Designing a minibinder for ribosomal protein uS15

The target is uS15, a protein of the bacterial small ribosomal subunit.

Target sequence: MKYSKETSKIIQDAGIDANNVGSSEAQIALLTDRIRSLTEHVKLHKKDVHSRHGLVKLVSERRKQLKYLRKTKLDSYDTLITKLSIRGL

Its site is rich in arginine and lysine. It includes a helical surface bearing Val56 and Val59, a loop carrying Lys46, and the tail around Arg87.

The 72-residue binder starts as: DLIEWMEEYIRELKEQIRERRKSGSDSSFSEEDERKLKSIERKLEAYKKKGRSPGDNADLTEILIQLIALLQ

Co-folded model of the target and the binder:
């Protein structure tokens, strides 16, 4: 079971309302944290194709969420990518 | 297929850069970032031309890591 405190901290650190855990903004923040952690694992274990597949899946999901957020809430999109230090679409 | 995924993503990044230059918007991609993208594309191209060997997965993983680092 994932600790809800750590999920809340990631969302809070991104400047997102703690009541919006299911929002696109919250999902993108959580995905970014997971992508960064899994990237470090894959750097150390370059033959771990299972983890590599997982990394690709997370990156793909974040791109999908970013496309949706940019289309629906452009100002929130701009703020979020700056806050999370990720490259925009 | 991972190679296809990477090629599609590279193509999308190149289109993003082209669209932003055409519209006059500053791209989030610096000149250095574009050079890195071209380098990644060339490495993937070379990987595809190489015969399969025991080290192939680690090489592909390295190219993937470089592409993902560009997204940060």
């Amino acid at each position: 079971m994932k600790y809800s405190k750590e999920t809340s901290k990631i969302i809070q650190d991104a400047g997102i309302d703690a009541n919006n855990v299911g929002s696109s903004e919250a999902q993108i923040a959580l995905l970014t944290d997971r992508i960064r952690s899994l990237t470090e694992h894959v750097k150390l274990h370059k033959k771990d194709v299972h983890s590599r597949h997982g990394l690709v899946k997370l990156v793909s999901e974040r791109r999908k969420q970013l496309k949706y957020l940019r289309k629906t809430k452009l100002d929130s999109y701009d703020t979020l990518i700056t806050k999370l230090s990720i490259r925009g679409l | 297929d991972l190679i296809e995924w990477m090629e599609e993503y590279i193509r999308e990044l190149k289109e993003q850069i082209r669209e932003r230059r055409k519209s006059g918007s500053d791209s989030s991609f610096s000149e250095e970032d574009e050079r890195k993208l071209k380098s990644i594309e060339r490495k993937l191209e070379a990987y595809k031309k190489k015969g399969r060997s025991p080290g192939d997965n680690a090489d592909l993983t390295e190219i993937l890591i470089q592409l993902i680092a560009l997204l940060q």

Every structure and binding outcome here is a computational prediction, not a measurement. Each round mutates the reference, the best binder so far, and is compared with it.

1. In the binder's first helix, Trp5 lies against the target's Val56 and Val59 and hydrogen-bonds to Ser60. Is binding gained or reduced with W5D? Reduced, the prediction says. Aspartate keeps Val56 and finds polar partners in the target's His53 and Lys57, but leaves Val59 and Ser60. These new bonds probably cannot replace a broad ring covering nonpolar surface.

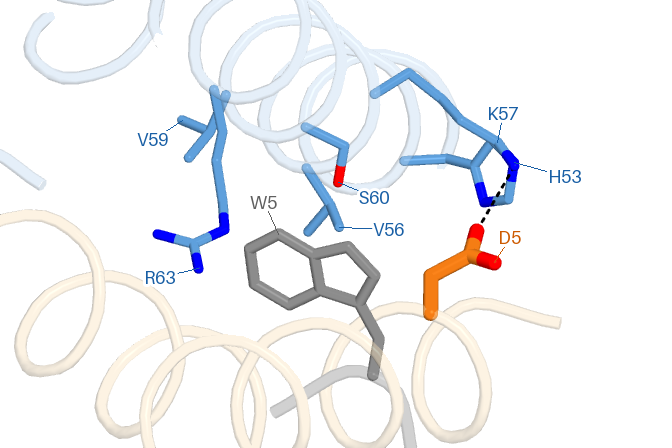
W5D near the target's Val56, Lys57 and Val59, with the old side chain gray, the new one orange and target residues blue. Dashes in these pictures mark polar contacts in a single prediction; the text goes by what most predictions agree on, which may be fewer bonds.

2. W5H replaces the same tryptophan, while T61D replaces a third-helix threonine that touches and hydrogen-bonds to the target's Arg52 and Lys46, the latter through its backbone. Do they strengthen the binder's hold? No, predicted binding gets much weaker. His5 retains only Val56, and Asp61 forms a salt bridge with Arg52 but abandons Lys46. Either loss could be responsible.

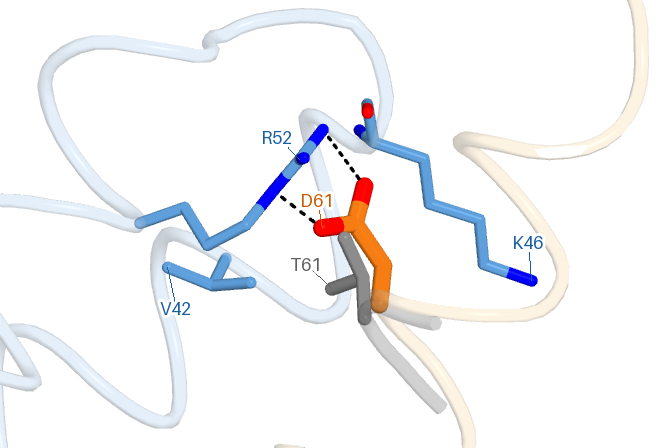
T61D with the target's Val42, Lys46 and Arg52.

3. The binder's Tyr9, in the first helix, rests against the target's Arg63. Should we expect Y9E to leave binding intact, or change it? Leave it intact, according to the model. Glutamate forms a salt bridge with the same arginine, apparently an even trade for the ring. The starting design remains the reference.

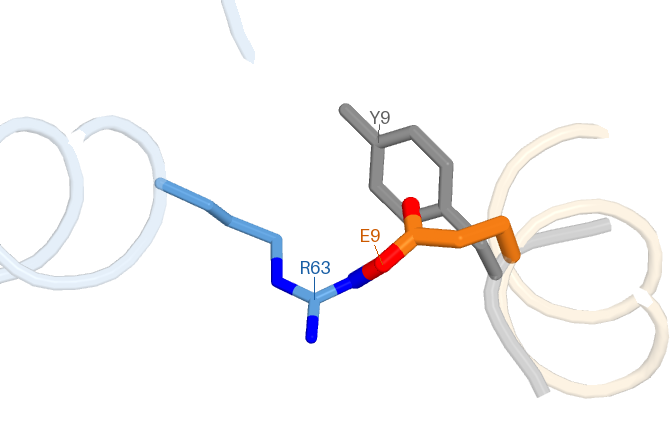
Y9E beside the target's Arg63.

4. The binder's first-helix Glu12 forms salt bridges with the target's Arg63 and Lys67, and its terminal Gln72 hydrogen-bonds to Arg36. Is binding gained or reduced with E12R and Q72D? Gained, as computed, and both mutations enter the reference. Asp72 makes a salt bridge with Arg36, which suits this basic site. Arg12 lies against Arg63 despite their like charges. Neither mutation is tested alone, so the credit cannot be assigned.

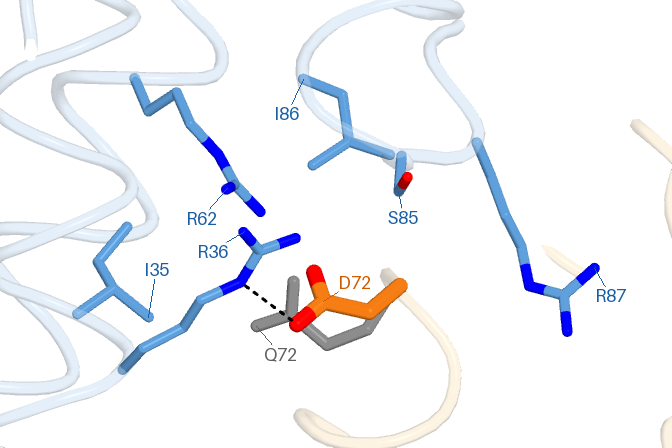
Q72D among the target's Arg36, Arg62 and Arg87.

5. The binder's loop residue Ser28 hydrogen-bonds through its backbone to the target's Arg87, and Asp33, in the second helix, forms a salt bridge with that arginine. Do S28A and D33L tighten the hold? No, modelled binding stays roughly where it was, and neither is kept. Ala28 has no lasting contact, while Leu33 leans on Arg87. Nonpolar contact may make up for the lost polar bonds.

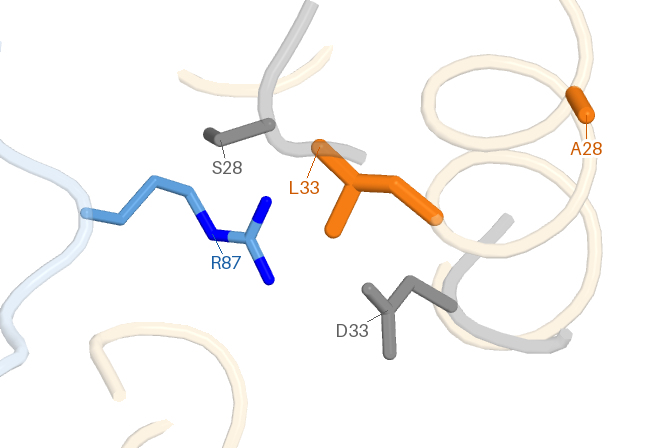
D33L and S28A around the target's Arg87.

6. At the start of the first helix, the binder's Leu2 touches the target's Arg52. Should we expect L2M to preserve binding, or change it? Preserve it, the prediction says, so leucine stays. Methionine also reaches the target's His53 and Val56, but wider contact brings no evident benefit.

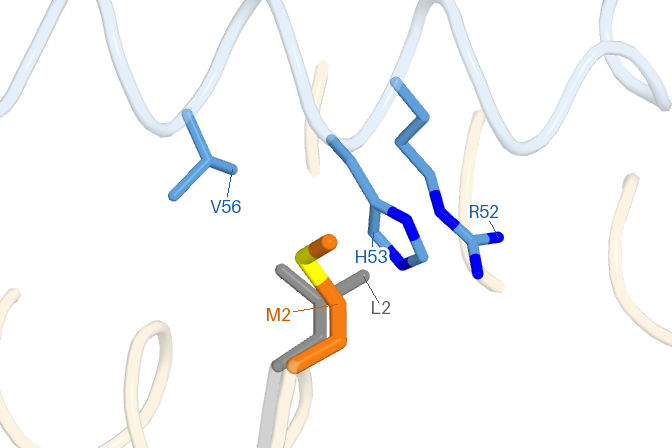
L2M with the target's Arg52, His53 and Val56.

7. W5K removes the binder's ring from the target's Val56, Val59 and Ser60, and S28E alters the loop residue whose backbone bonds to Arg87. Is binding gained or reduced? Greatly reduced, in the model. Glu28 keeps the backbone bond, but Lys5 only grazes Val56 and Ser60. Losing tryptophan is the likelier cause, given round 1, although the glutamate may contribute.

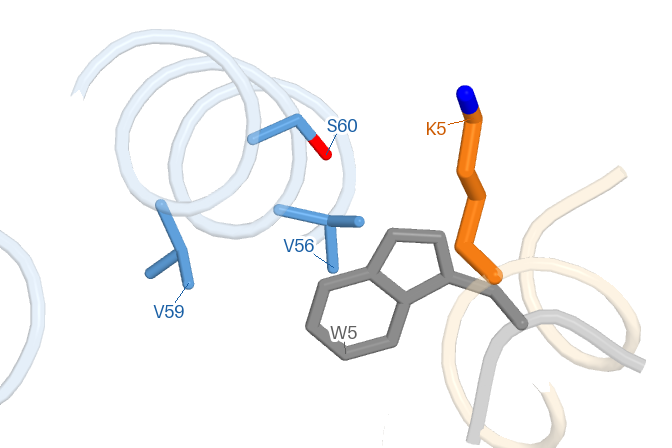
W5K opposite the target's Val56, Val59 and Ser60.

8. L2Y puts a ring where the binder's leucine meets the target's Arg52. Does it strengthen the hold? No, predicted binding gets weaker. Tyrosine touches Arg52, His53 and Val56, just as methionine did, so the contacts do not explain the difference. A rigid ring may simply fit less easily.

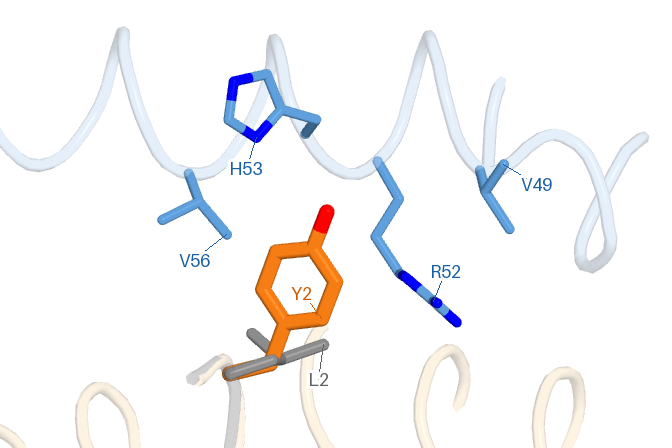
L2Y beside the target's Val49, Arg52, His53 and Val56.

9. The binder's third-helix Ile68 sits against the target's Leu55 and Val59, and Asp72 pairs with Arg36. Should we expect I68V and D72N to leave binding intact, or change it? Leave it intact, by the computation, and neither is adopted. Val68 keeps only Val59, while Asn72 hydrogen-bonds to the target's Arg62 instead. The Arg36 salt bridge therefore seems dispensable, at least in this combination.

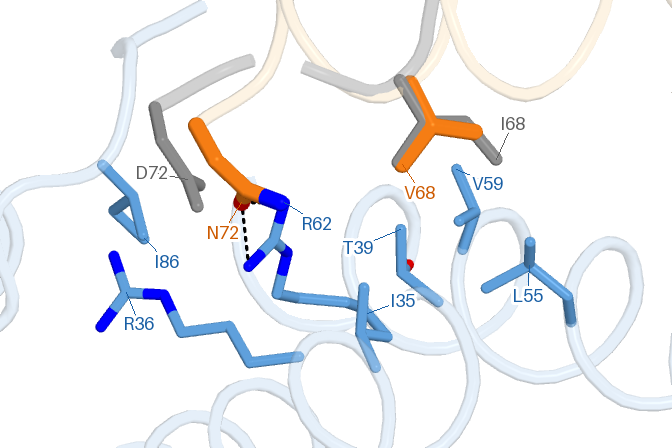
D72N and I68V with the target's Arg36, Leu55, Val59 and Arg62.

10. In the third helix, the binder's Thr61 bonds to the target's Lys46 and Arg52, and Leu71 makes a backbone-to-backbone hydrogen bond with Arg87. Is binding gained or reduced with T61E and L71D? The prediction is reduced binding. The acids form salt bridges with the target's Arg52 and Arg62 respectively, and the Arg87 bond survives. However, the Lys46 backbone bond disappears, and the binder's Asn57 loses its Val49 contact and a bond to Arg52. Charge pairing may not repay that disruption, though either mutation could be at fault.

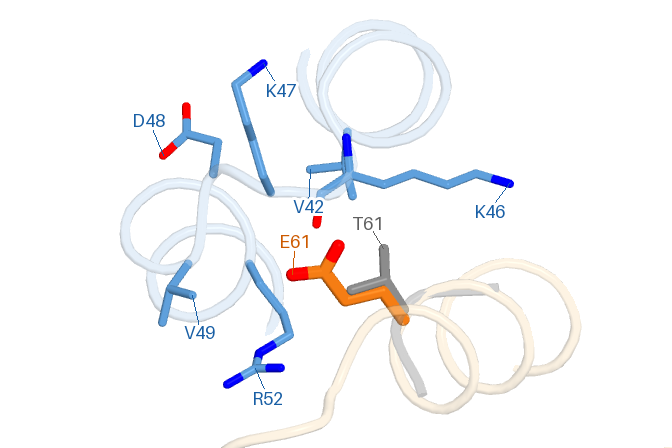
T61E near the target's Lys46, Val49 and Arg52.

11. The binder's Leu60, in the third helix, only brushes the target's Arg52. Does L60M improve the hold? No, computed binding stays about level, and leucine is retained. Methionine settles more fully against Arg52, but this contact seems to add little.

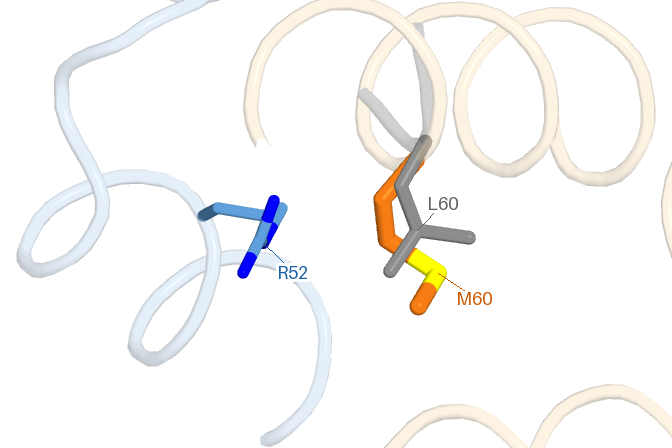
L60M next to the target's Arg52.

12. The binder's Ser28 holds the target's Arg87 through a backbone hydrogen bond. Should we expect S28W to leave binding intact, or change it? Change it, for the better, the model says, and Trp28 joins the reference. The backbone bond remains, and the tryptophan now lies against Arg87. Aromatic rings pair well with arginine's flat, charged end, a plausible source of the gain.

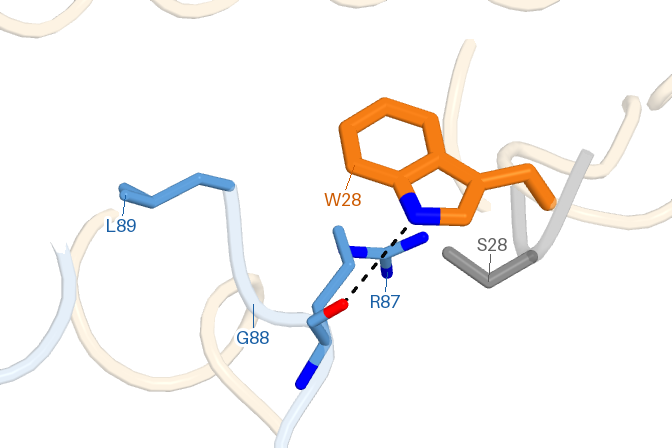
S28W with the target's Arg87, Gly88 and Leu89.

13. In the third helix, the binder's Glu62 forms a salt bridge with the target's Lys46. Is binding gained or reduced with E62D? Neither; the prediction is essentially unchanged, and glutamate stays. Aspartate keeps the bridge and nestles against the lysine, suggesting that either length of acid serves.

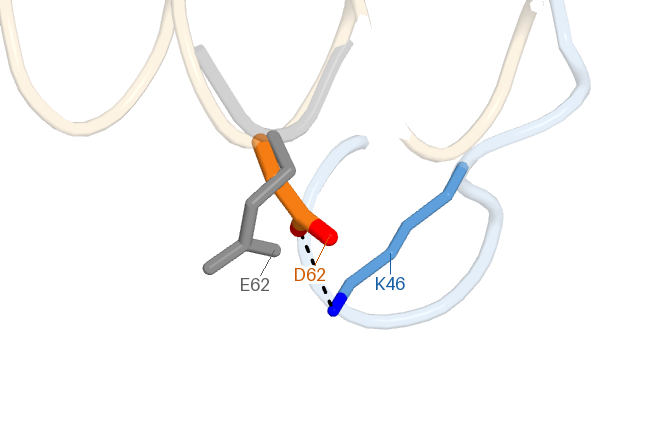
E62D beside the target's Lys46.

14. Ser23, in the binder's first helix, has no persistent contact with the target. Does S23M strengthen binding? No, predicted binding stays roughly where it was, and the mutation is dropped. Methionine finds no stable partner either, presumably because this position lies outside the interface.

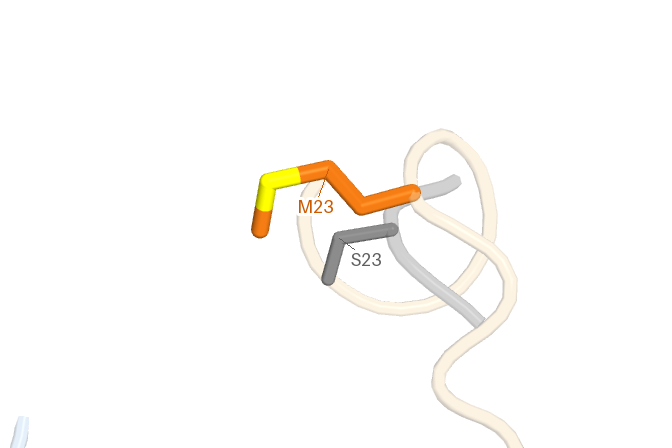
S23M, with no target residue near enough to draw.

15. In the current reference, the binder's Tyr9 just grazes the target's Val59, while Leu64, in the third helix, meets Arg52 and Val56. Should we expect Y9F and L64F to preserve binding, or change it? Change it, for the better, as modelled, and both are carried forward. Phe9 has no lasting target contact, whereas Phe64 keeps leucine's partners and adds Leu55. The binder's Ile65 also gains the target's Thr39, though its Leu71 loses Val59. Fuller packing by Phe64 is a reasonable explanation, but no variant isolates it.

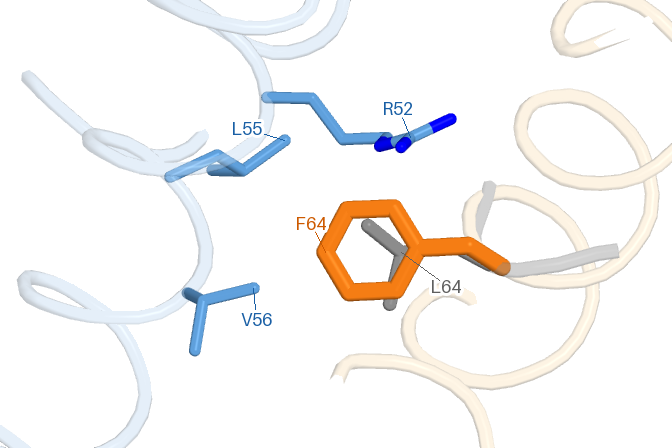
L64F against the target's Arg52, Leu55 and Val56.

16. Late in the third helix, the binder's Leu70 hydrogen-bonds through its backbone to the target's Arg87. Is binding gained or reduced with L70F? Neither, by the prediction, so leucine stays. Phenylalanine keeps the same bond, which probably depends little on the side chain, while nearby contacts shift without net benefit.

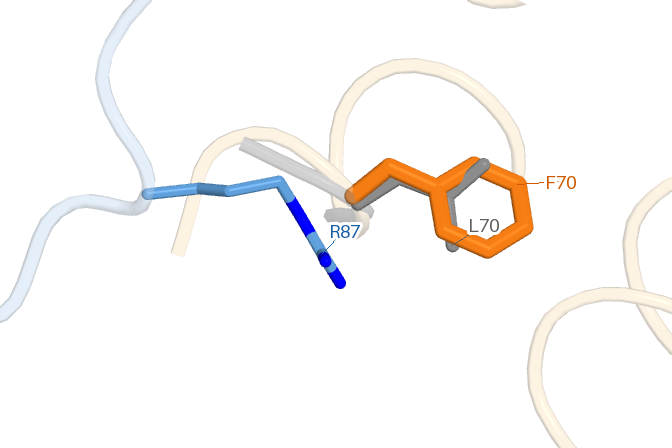
L70F near the target's Arg87.

17. Along the first helix, the binder's Arg12 lies against the target's Arg63, and Gln16 touches Leu89. Do R12Y and Q16Y strengthen the hold? No, computed binding gets weaker. Tyr12 contacts the target's Arg63, Lys67 and Leu89, while Tyr16 meets Arg70 and Leu89 and hydrogen-bonds to Tyr77. Meanwhile, the binder's Arg20 loses its bond to the Leu89 backbone, and its Ile68 loses Val59. The bulky pair may unsettle the existing fit.

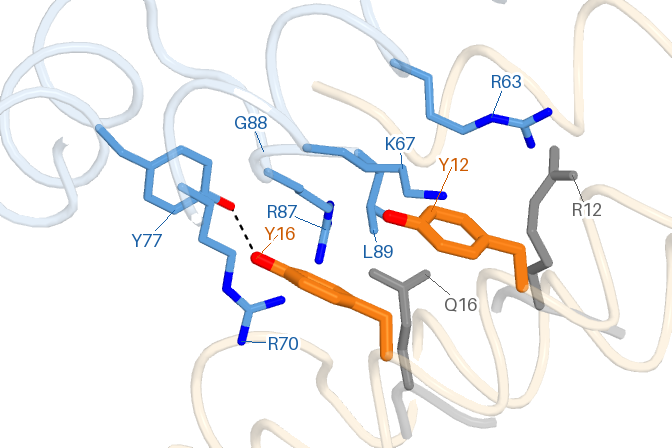
Q16Y and R12Y with the target's Arg63, Lys67, Arg70, Tyr77 and Leu89.

18. The binder's Asp33 forms a salt bridge with the target's Arg87, and Leu60 skims Arg52. Should we expect D33W and L60N to leave binding intact, or change it? Change it, for the worse, the model says. Trp33 rests on Arg87, but the binder's Phe29 loses its own contact there, and Asn60 still only skims Arg52. Since leucine is tolerated at position 33 in round 5, crowding seems likelier than lost charge, although Asn60 could also be responsible.

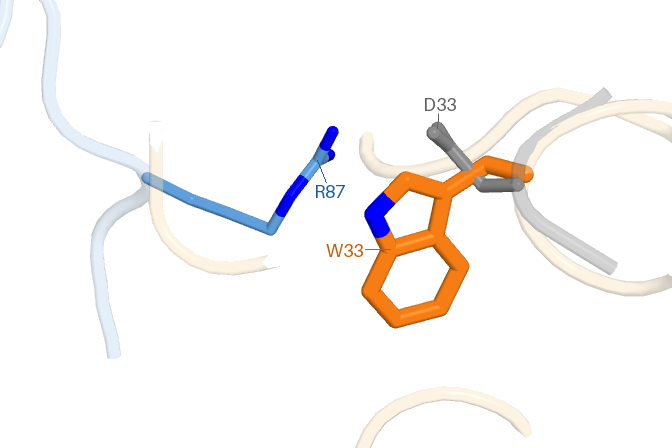
D33W beside the target's Arg87.

The best design overall comes from round 15 and carries Y9F, E12R, S28W, L64F and Q72D. It is predicted to bind far better than the start, with a confidently modelled interface.

Final sequence: DLIEWMEEFIRRLKEQIRERRKSGSDSWFSEEDERKLKSIERKLEAYKKKGRSPGDNADLTEIFIQLIALLD

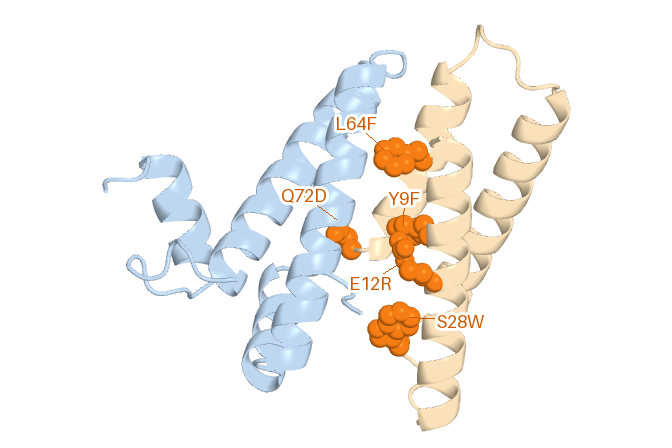
The whole final complex, with the target pale blue, the binder pale orange and side chains that differ from the start as orange spheres.

The predictions favor large nonpolar side chains over the target's Leu55, Val56 and Val59. Keep the binder's Trp5, since every variant replacing it fares worse. Phe64 and Ile68 complete this cover, although valine at 68 appears tolerable. At the target's Arg87, the predictions favor tryptophan at binder position 28, supported by Phe29, Asp33 and backbone bonds from positions 70 and 71.

Around the target's Lys46 and Arg52, they favor retaining the binder's Asn57 and small, polar Thr61, with either acid at 62. Arg12 and Asp72 help as a pair, though asparagine at 72 also appears acceptable.

Avoid adding acids merely because the site is basic: aspartate at binder position 5 lowers predicted binding, as do both variants with an acid at 61. Extra bulk also needs the right place, since tyrosine at 2, paired tyrosines at 12 and 16, and tryptophan at 33 alongside Asn60 all fare worse in the predictions.